The target is a hemerythrin domain-containing protein from Alphaproteobacteria. Its binding site is a mostly helical surface where hydrophobic side chains lie among charged and polar ones.

Target sequence: MSDHAVSDRPNPLARNPLDMIASAHALQVQMCDAMERIADGLPDEVDRRLCAQVASCLQFDLPLHHHDEEEGLFPLLMKRAKPEDGLDQILARLASEHSSDNDFASEIAEALETLGQGGRPANPEMLGYMLRGFFERYRRHVHWENQLVMPLARLRLTREDLDELQATMNENRRQAS

The starting design is a 63-residue minibinder: PRPFSEMTEEEAVAETKRRVKANPKMTLGAHMELADEADAAHPLSIPELEEISRFFLAELYKR

Predicted complex (target, then binder):
Amino acid sequence: MSDHAVSDRPNPLARNPLDMIASAHALQVQMCDAMERIADGLPDEVDRRLCAQVASCLQFDLPLHHHDEEEGLFPLLMKRAKPEDGLDQILARLASEHSSDNDFASEIAEALETLGQGGRPANPEMLGYMLRGFFERYRRHVHWENQLVMPLARLRLTREDLDELQATMNENRRQAS
Amino acid sequence: PRPFSEMTEEEAVAETKRRVKANPKMTLGAHMELADEADAAHPLSIPELEEISRFFLAELYKR
């Protein structure tokens, strides 16, 4: 039963850094779904373990993913861009969104961490508003990365580019401790 | 052209596809702006946004 999802590719060397980024996007969609569930339950139905899990994701996983894209994926894509793509405009917008999303995520994570530790929401209406503002916008952010950026990366990045992307992602994790 | 706010959701998706096909030199940025315009008029579902994006990529690959 556990082997029904067995791939024809038996070895992690078949994985590449673009698959890792796509997996991060899938987890971010799950994070947004979890934020929606938290918002729907406020103020009275608080899943404290879920709050702690989402807070951790917002604090640590999300900024790391944004660094991977901004320091690795996006510069490599720009190296392979054709002027007629208009890719510079898209990547600049996505990077700008990372900056505001990191700030917003940090504020939400503090509130969710308090709930995860047994506290009560100081202002549940405002927390619900913040959660919905974040997850609705972030779902669209991930949509554009998945539907435009990733297909171009798969089409245009060379093996050497992918090796460089992997090295950057490894370094980002080392610096994050 | 007719504003997306005067269309149904289904009409807005179809109109987006028609504009993509009518402009064989549409950039990624222009497509993103077009999709944002349709989405603002009708919050489109994620599957509808994916449908629009798949259509654009199929047209892009023909170039």

Binder helix 2 runs past target D85, I90, R93, W144 and R140, while helix 3 faces target H143, Q147 and L148. All structures and binding outcomes here are computational predictions, and none has been measured experimentally. Each trial alters the template, meaning the best design so far, which is initially the starting design.

## Trial 1: H31V

Binder H31, in helix 2, rests against target L148. Valine here is predicted to diminish binding. The complex can no longer be modelled reliably, so the cause is uncertain, but a short, branched side chain may not fill the space of a ring.

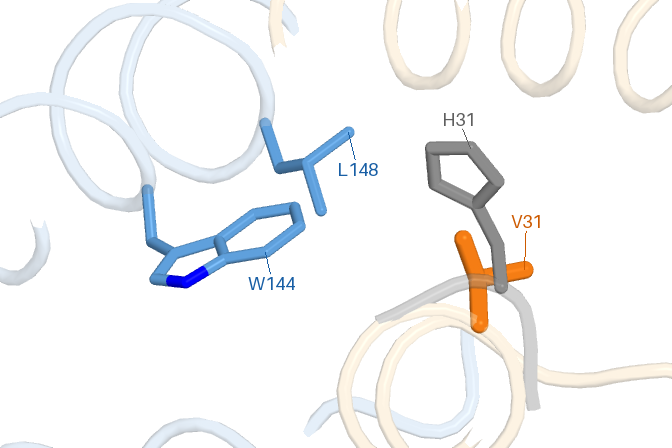
H31V beside target W144 and L148, with the old side chain gray, the new one orange and target residues blue. In every panel, a dashed line is a polar contact in that particular model; the discussion ignores those that don't recur across predictions.

## Trial 2: E33D/D36G/S53T

In binder helix 2, E33 grazes target Q89 and D36 forms a salt bridge with R93. In helix 3, S53 hydrogen-bonds to target H143 and touches Q147. The combination is predicted to be harmless but no improvement, and the template stays. G36 loses the bridge while D33 takes it up, possibly in compensation. T53 keeps the serine's contacts and adds target L148.

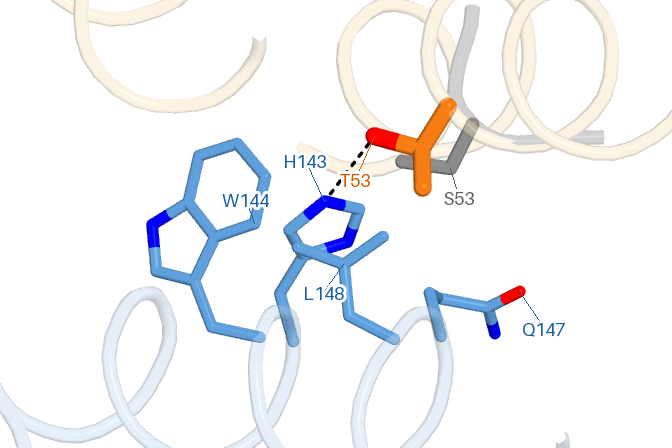
S53T with target H143, W144, Q147 and L148.

## Trial 3: L60F

Binder L60, late in helix 3, only brushes target L152. Phenylalanine is predicted to boost binding greatly, and this design becomes the template. F60 itself merely skims target D85. Elsewhere, binder T27, E33 and E50 gain contacts with target E84, Q89 and H143 respectively, while binder F56 leaves L148. The larger ring may reseat the binder, since its own contacts do not explain the gain.

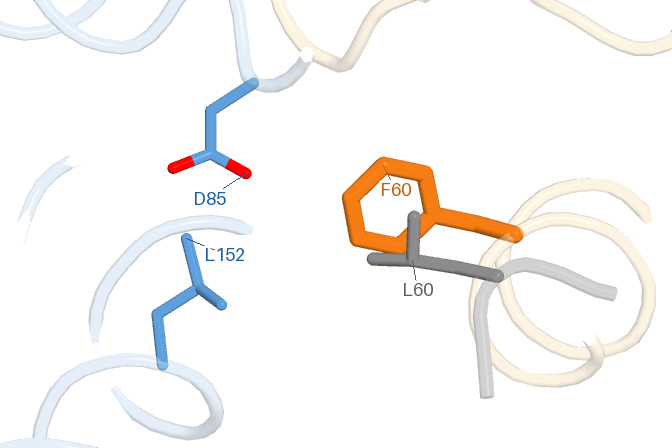
L60F near target D85 and L152.

## Trial 4: D36S

Binder D36 is salt-bridged to target R93. With serine, the modelled interface improves, and the substitution is carried forward. S36 hydrogen-bonds to R93, while binder L28 and H31 lose touch with target I90 and W144 respectively. A small neutral partner may satisfy the arginine at a lower desolvation cost than a carboxylate.

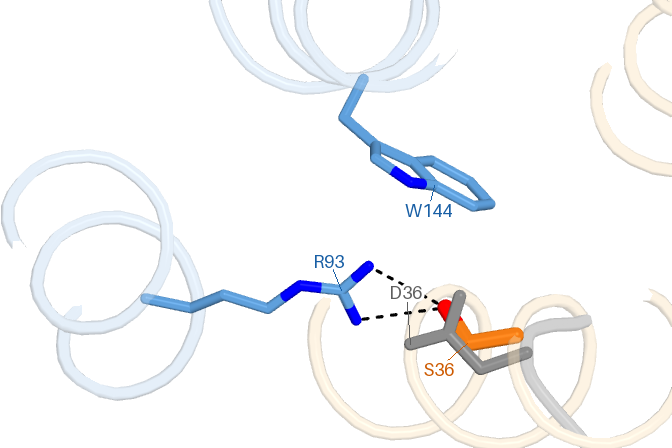
D36S with target R93 and W144.

## Trial 5: L28A/P43G/L57M

Binder L28, early in helix 2, lies against target D85 and L152 and shares a backbone hydrogen bond with D85. Loop residue P43 grazes target R140, and L57 in helix 3 touches target Q147. The variant is expected to be a stronger binder and becomes the template.

A28 retains only the backbone bond, G43 stays marginal, and M57 meets target L148. Binder H31 and F56 also settle against L148, and F60 against target L152. Shrinking residue 28 may let these side chains close in, although no single substitution can be credited.

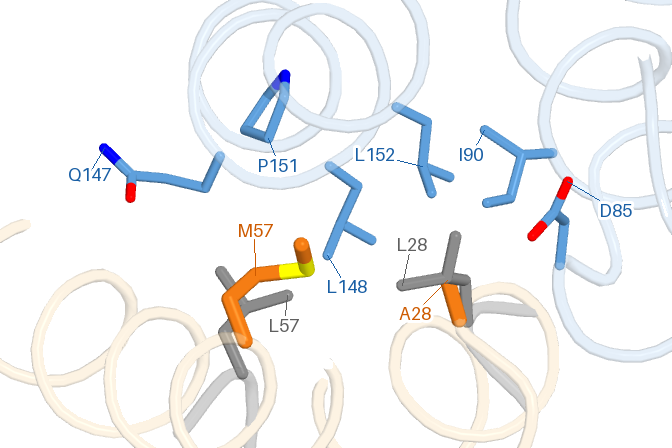
L28A and L57M among target D85, I90, Q147, L148, P151 and L152.

## Trial 6: M32H

Binder M32, in helix 2, nestles among target Q89, I90, R93 and W144. Histidine is expected to reduce affinity. H32 keeps all these neighbours except Q89, but binder S36 loses its bond to R93. New contacts from binder G29 to target G86 and from I46 to R140 do not make up the difference. Flexible, nonpolar methionine probably fits here better than a polar ring.

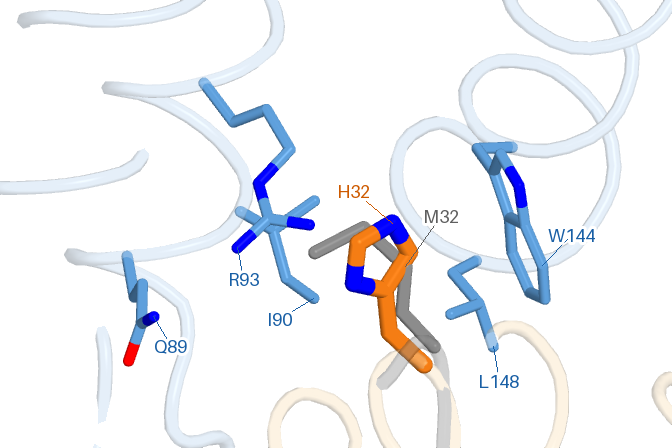
M32H with target Q89, I90, R93, W144 and L148.

## Trial 7: L49M/S53L/F60H

Along binder helix 3, L49 touches target H143, S53 hydrogen-bonds to that histidine, and F60 leans on target L152. The modelled interface deteriorates sharply. No dependable arrangement of the complex emerges, and the blame cannot be divided. Plausibly, leucine brings bulk where a hydroxyl was useful, while histidine weakens a hydrophobic contact.

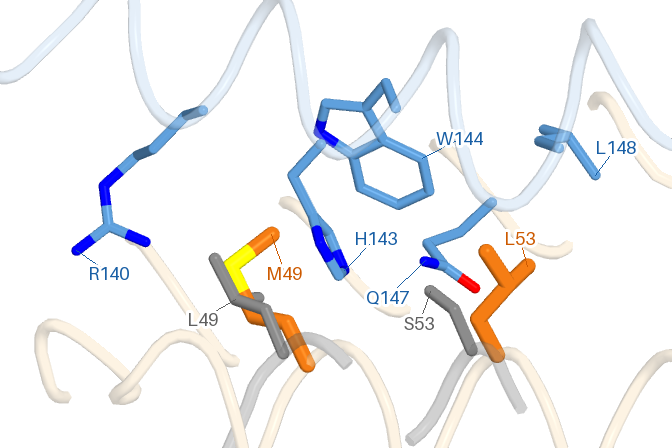
L49M and S53L near target R140, H143, W144, Q147 and L148.

## Trial 8: E50N

Binder E50, in helix 3, sits against target H143. Asparagine leaves predicted binding about the same and is not adopted. N50 hydrogen-bonds to H143, suggesting that a neutral polar group serves as well as a charged one.

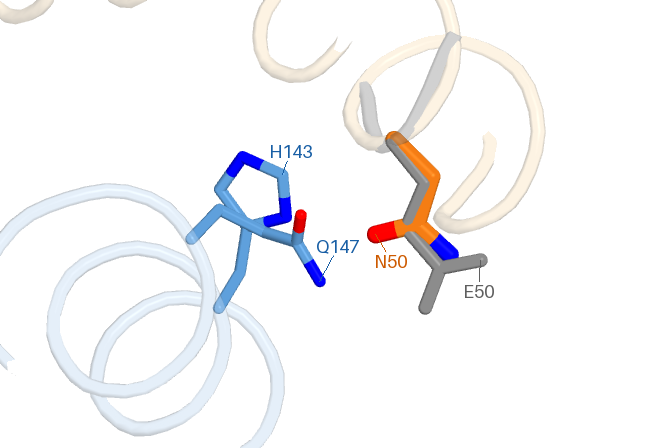
E50N beside target H143 and Q147.

## Trial 9: A28Y

Binder A28 holds target D85 through its backbone alone. Tyrosine is predicted to be very harmful. Y28 keeps that bond and presses against target D85, L148 and L152, but binder M57 loses L148 and F60 loses L152. The bulky ring appears to displace helix 3 from this patch, so its extra contacts come at its neighbours' expense.

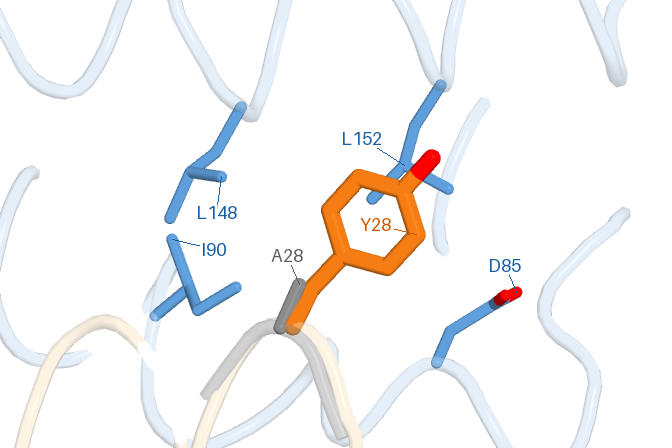
A28Y with target D85, I90, L148 and L152.

## Trial 10: E33L/D39S/S53A

In the template, binder E33 hydrogen-bonds to target Q89, D39 in helix 2 forms a salt bridge with R140, and S53 bonds to H143. The variant is expected to be a far weaker binder. Its placement on the target is too uncertain to read contacts from. Removing these polar anchors together is a likely cause, though their separate shares are unknown.

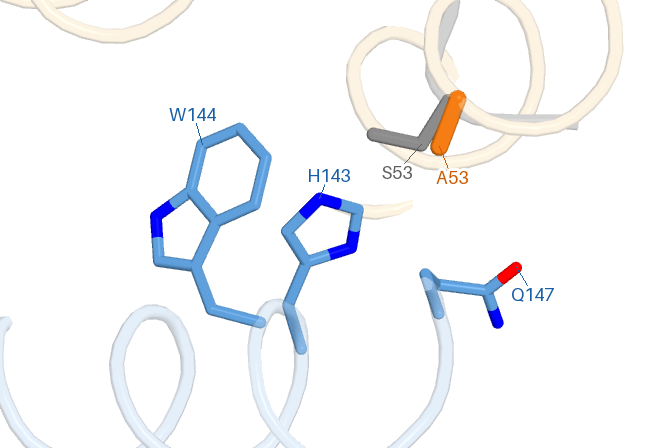
S53A near target H143, W144 and Q147.

## Trial 11: E37S

Binder E37, in helix 2, makes no lasting contact with the target. Serine is predicted to be harmless, and the template is unchanged. S37 is equally uninvolved, which probably explains the indifference.

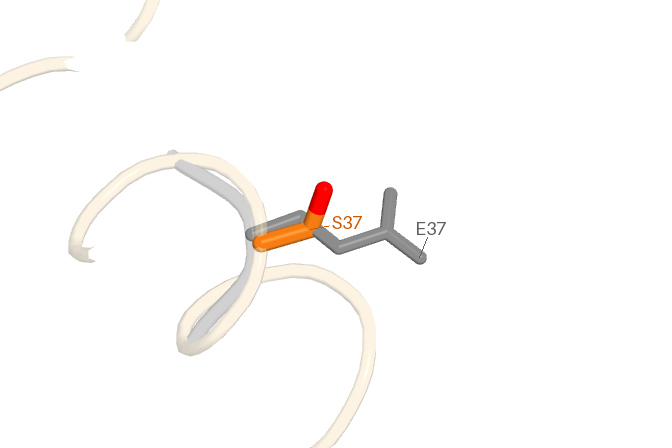
E37S, with no target residue near enough to draw.

## Trial 12: E33L/G43M/I46E

Binder E33 bonds to target Q89, G43 brushes R140, and I46 in helix 3 rests on R139. Together the substitutions are predicted to diminish binding. L33 loses the hydrogen bond, M43 remains peripheral, and binder E50 parts from target H143. E46 gains a salt bridge to target R140 and a hydrogen bond to H143. These gains apparently fail to offset the lost contacts or the loss of a flexible loop glycine.

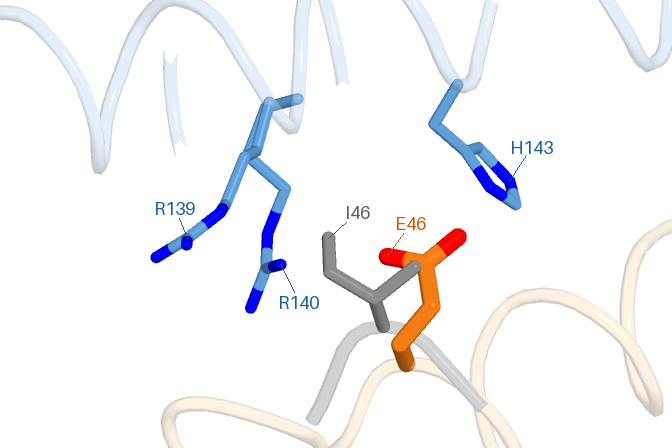
I46E with target R139, R140 and H143.

## Trial 13: Y61R

Binder Y61, near the end of helix 3, has only glancing contact with target P151. Expected affinity is essentially unchanged, and tyrosine stays. R61 sits just as loosely by P151, so this edge position seems to contribute little.

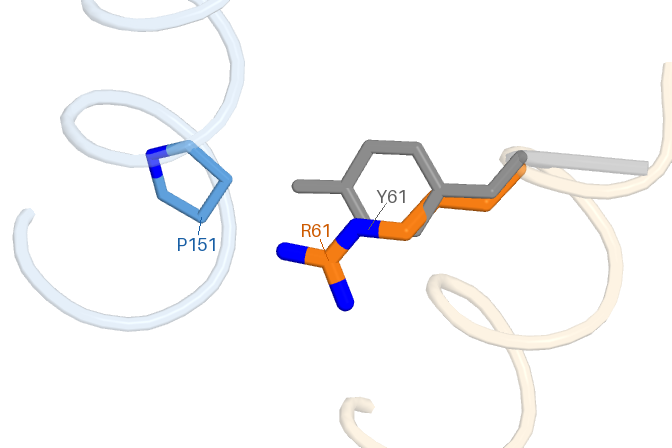
Y61R beside target P151.

## Trial 14: H31F/R54K/Y61R

Binder H31 contacts target L148, while R54 and Y61 in helix 3 skim target Q147 and P151 respectively. The modelled interface neither improves nor deteriorates, so the template stands. F31 keeps the L148 contact, K54 stays marginal and R61 drifts free. Binder M32 and L49 pick up target L148 and W144 respectively. Set beside H31V, this suggests that position 31 benefits from a ring, polar or not.

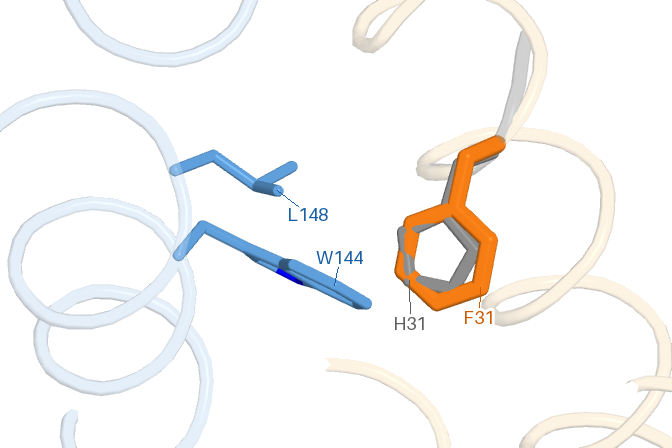
H31F with target W144 and L148.

## Trial 15: E33R

Binder E33, the hydrogen-bond partner of target Q89, has its charge reversed. This is expected to reduce affinity severely. R33 lies against target D85 and G86 instead, and binder G29 loses its backbone bond to D85. The long cation, perhaps repelled by target R93, may disturb the seating of helix 2.

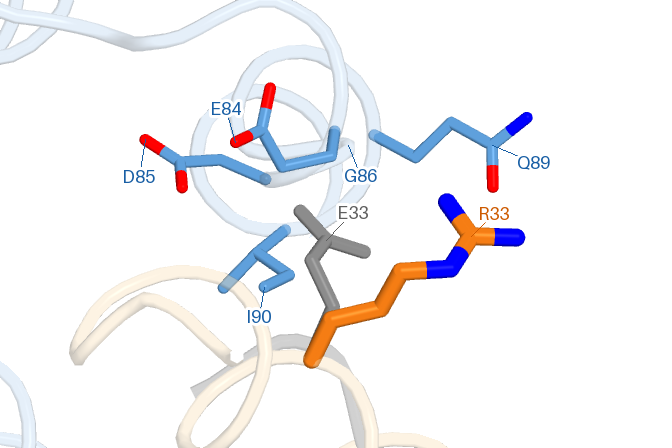
E33R near target E84, D85, G86, Q89 and I90, with the old binder overlaid on the new pose.

## Trial 16: F56M

Binder F56, in helix 3, leans on target L148. Methionine is predicted to be harmful. M56 still reaches L148, now joined by binder M32, and binder E33 trades target Q89 for a salt bridge with R93. A flexible chain may support this hydrophobic cluster less well than a rigid ring.

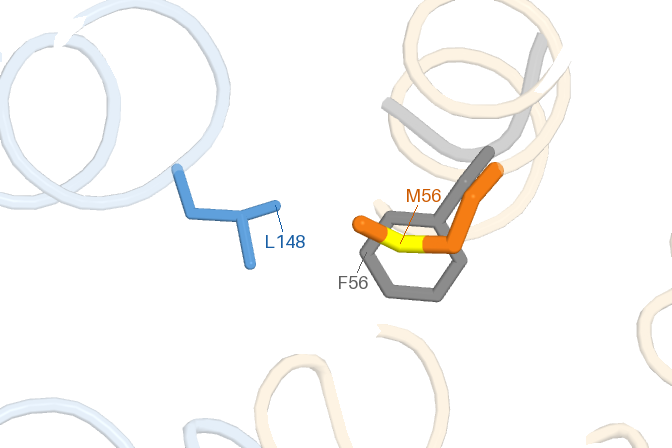
F56M beside target L148.

## Trial 17: F56D

The same binder phenylalanine, next to target L148, becomes aspartate. This is predicted to diminish binding greatly. D56 does not hold on to the target, and binder H31 also loses L148, although binder M32 and S53 gain contacts. A short, charged side chain probably leaves a gap in the cluster and is costly to bury.

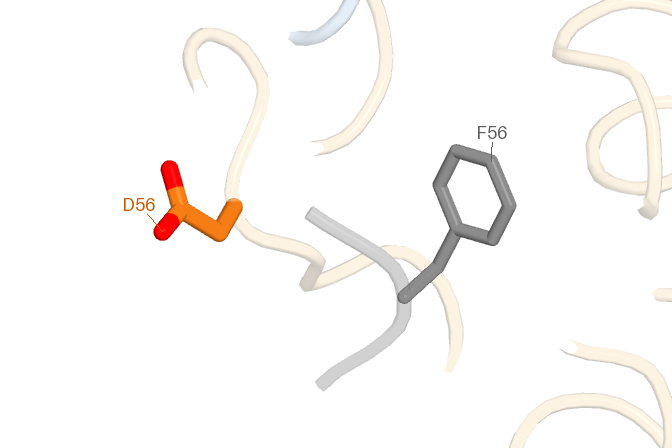
F56D, with the old binder overlaid on the new pose and no target residue near enough to draw.

## The best design

The best design overall is the template from trial 5, carrying L28A/D36S/P43G/L57M/L60F. It is expected to be a far stronger binder than the starting design, and its interface is modelled with confidence.

Final sequence: PRPFSEMTEEEAVAETKRRVKANPKMTAGAHMELASEADAAHGLSIPELEEISRFFMAEFYKR

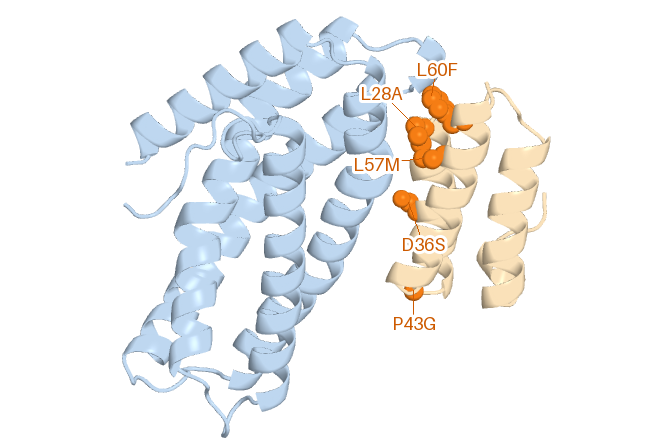
The whole final complex, with the target pale blue, the binder pale orange and side chains that differ from the start as orange spheres.

## What this target wants

The predictions favor a close-fitting, largely hydrophobic cluster over target L148 and L152, with rings at binder positions 31, 56 and 60 alongside M57. A small residue at binder position 28 appears to leave room for this cluster while the backbone at 28 and 29 bonds to target D85. Binder M32 suits the surface around target I90 and W144.

Around this core, the favored design pairs binder E33 with target Q89, S36 with R93, D39 with R140, and a small hydroxyl side chain at 53 with H143. The evidence for positions 39 and 53 comes only from combined substitutions. Binder positions 37, 50, 54 and 61 tolerate the polar replacements tried.

On the binder, the predictions argue against a bulky aromatic at 28, valine at 31, histidine at 32, arginine at 33, and giving up the ring at 56, especially for an acid. They also disfavor removing several polar anchors at once.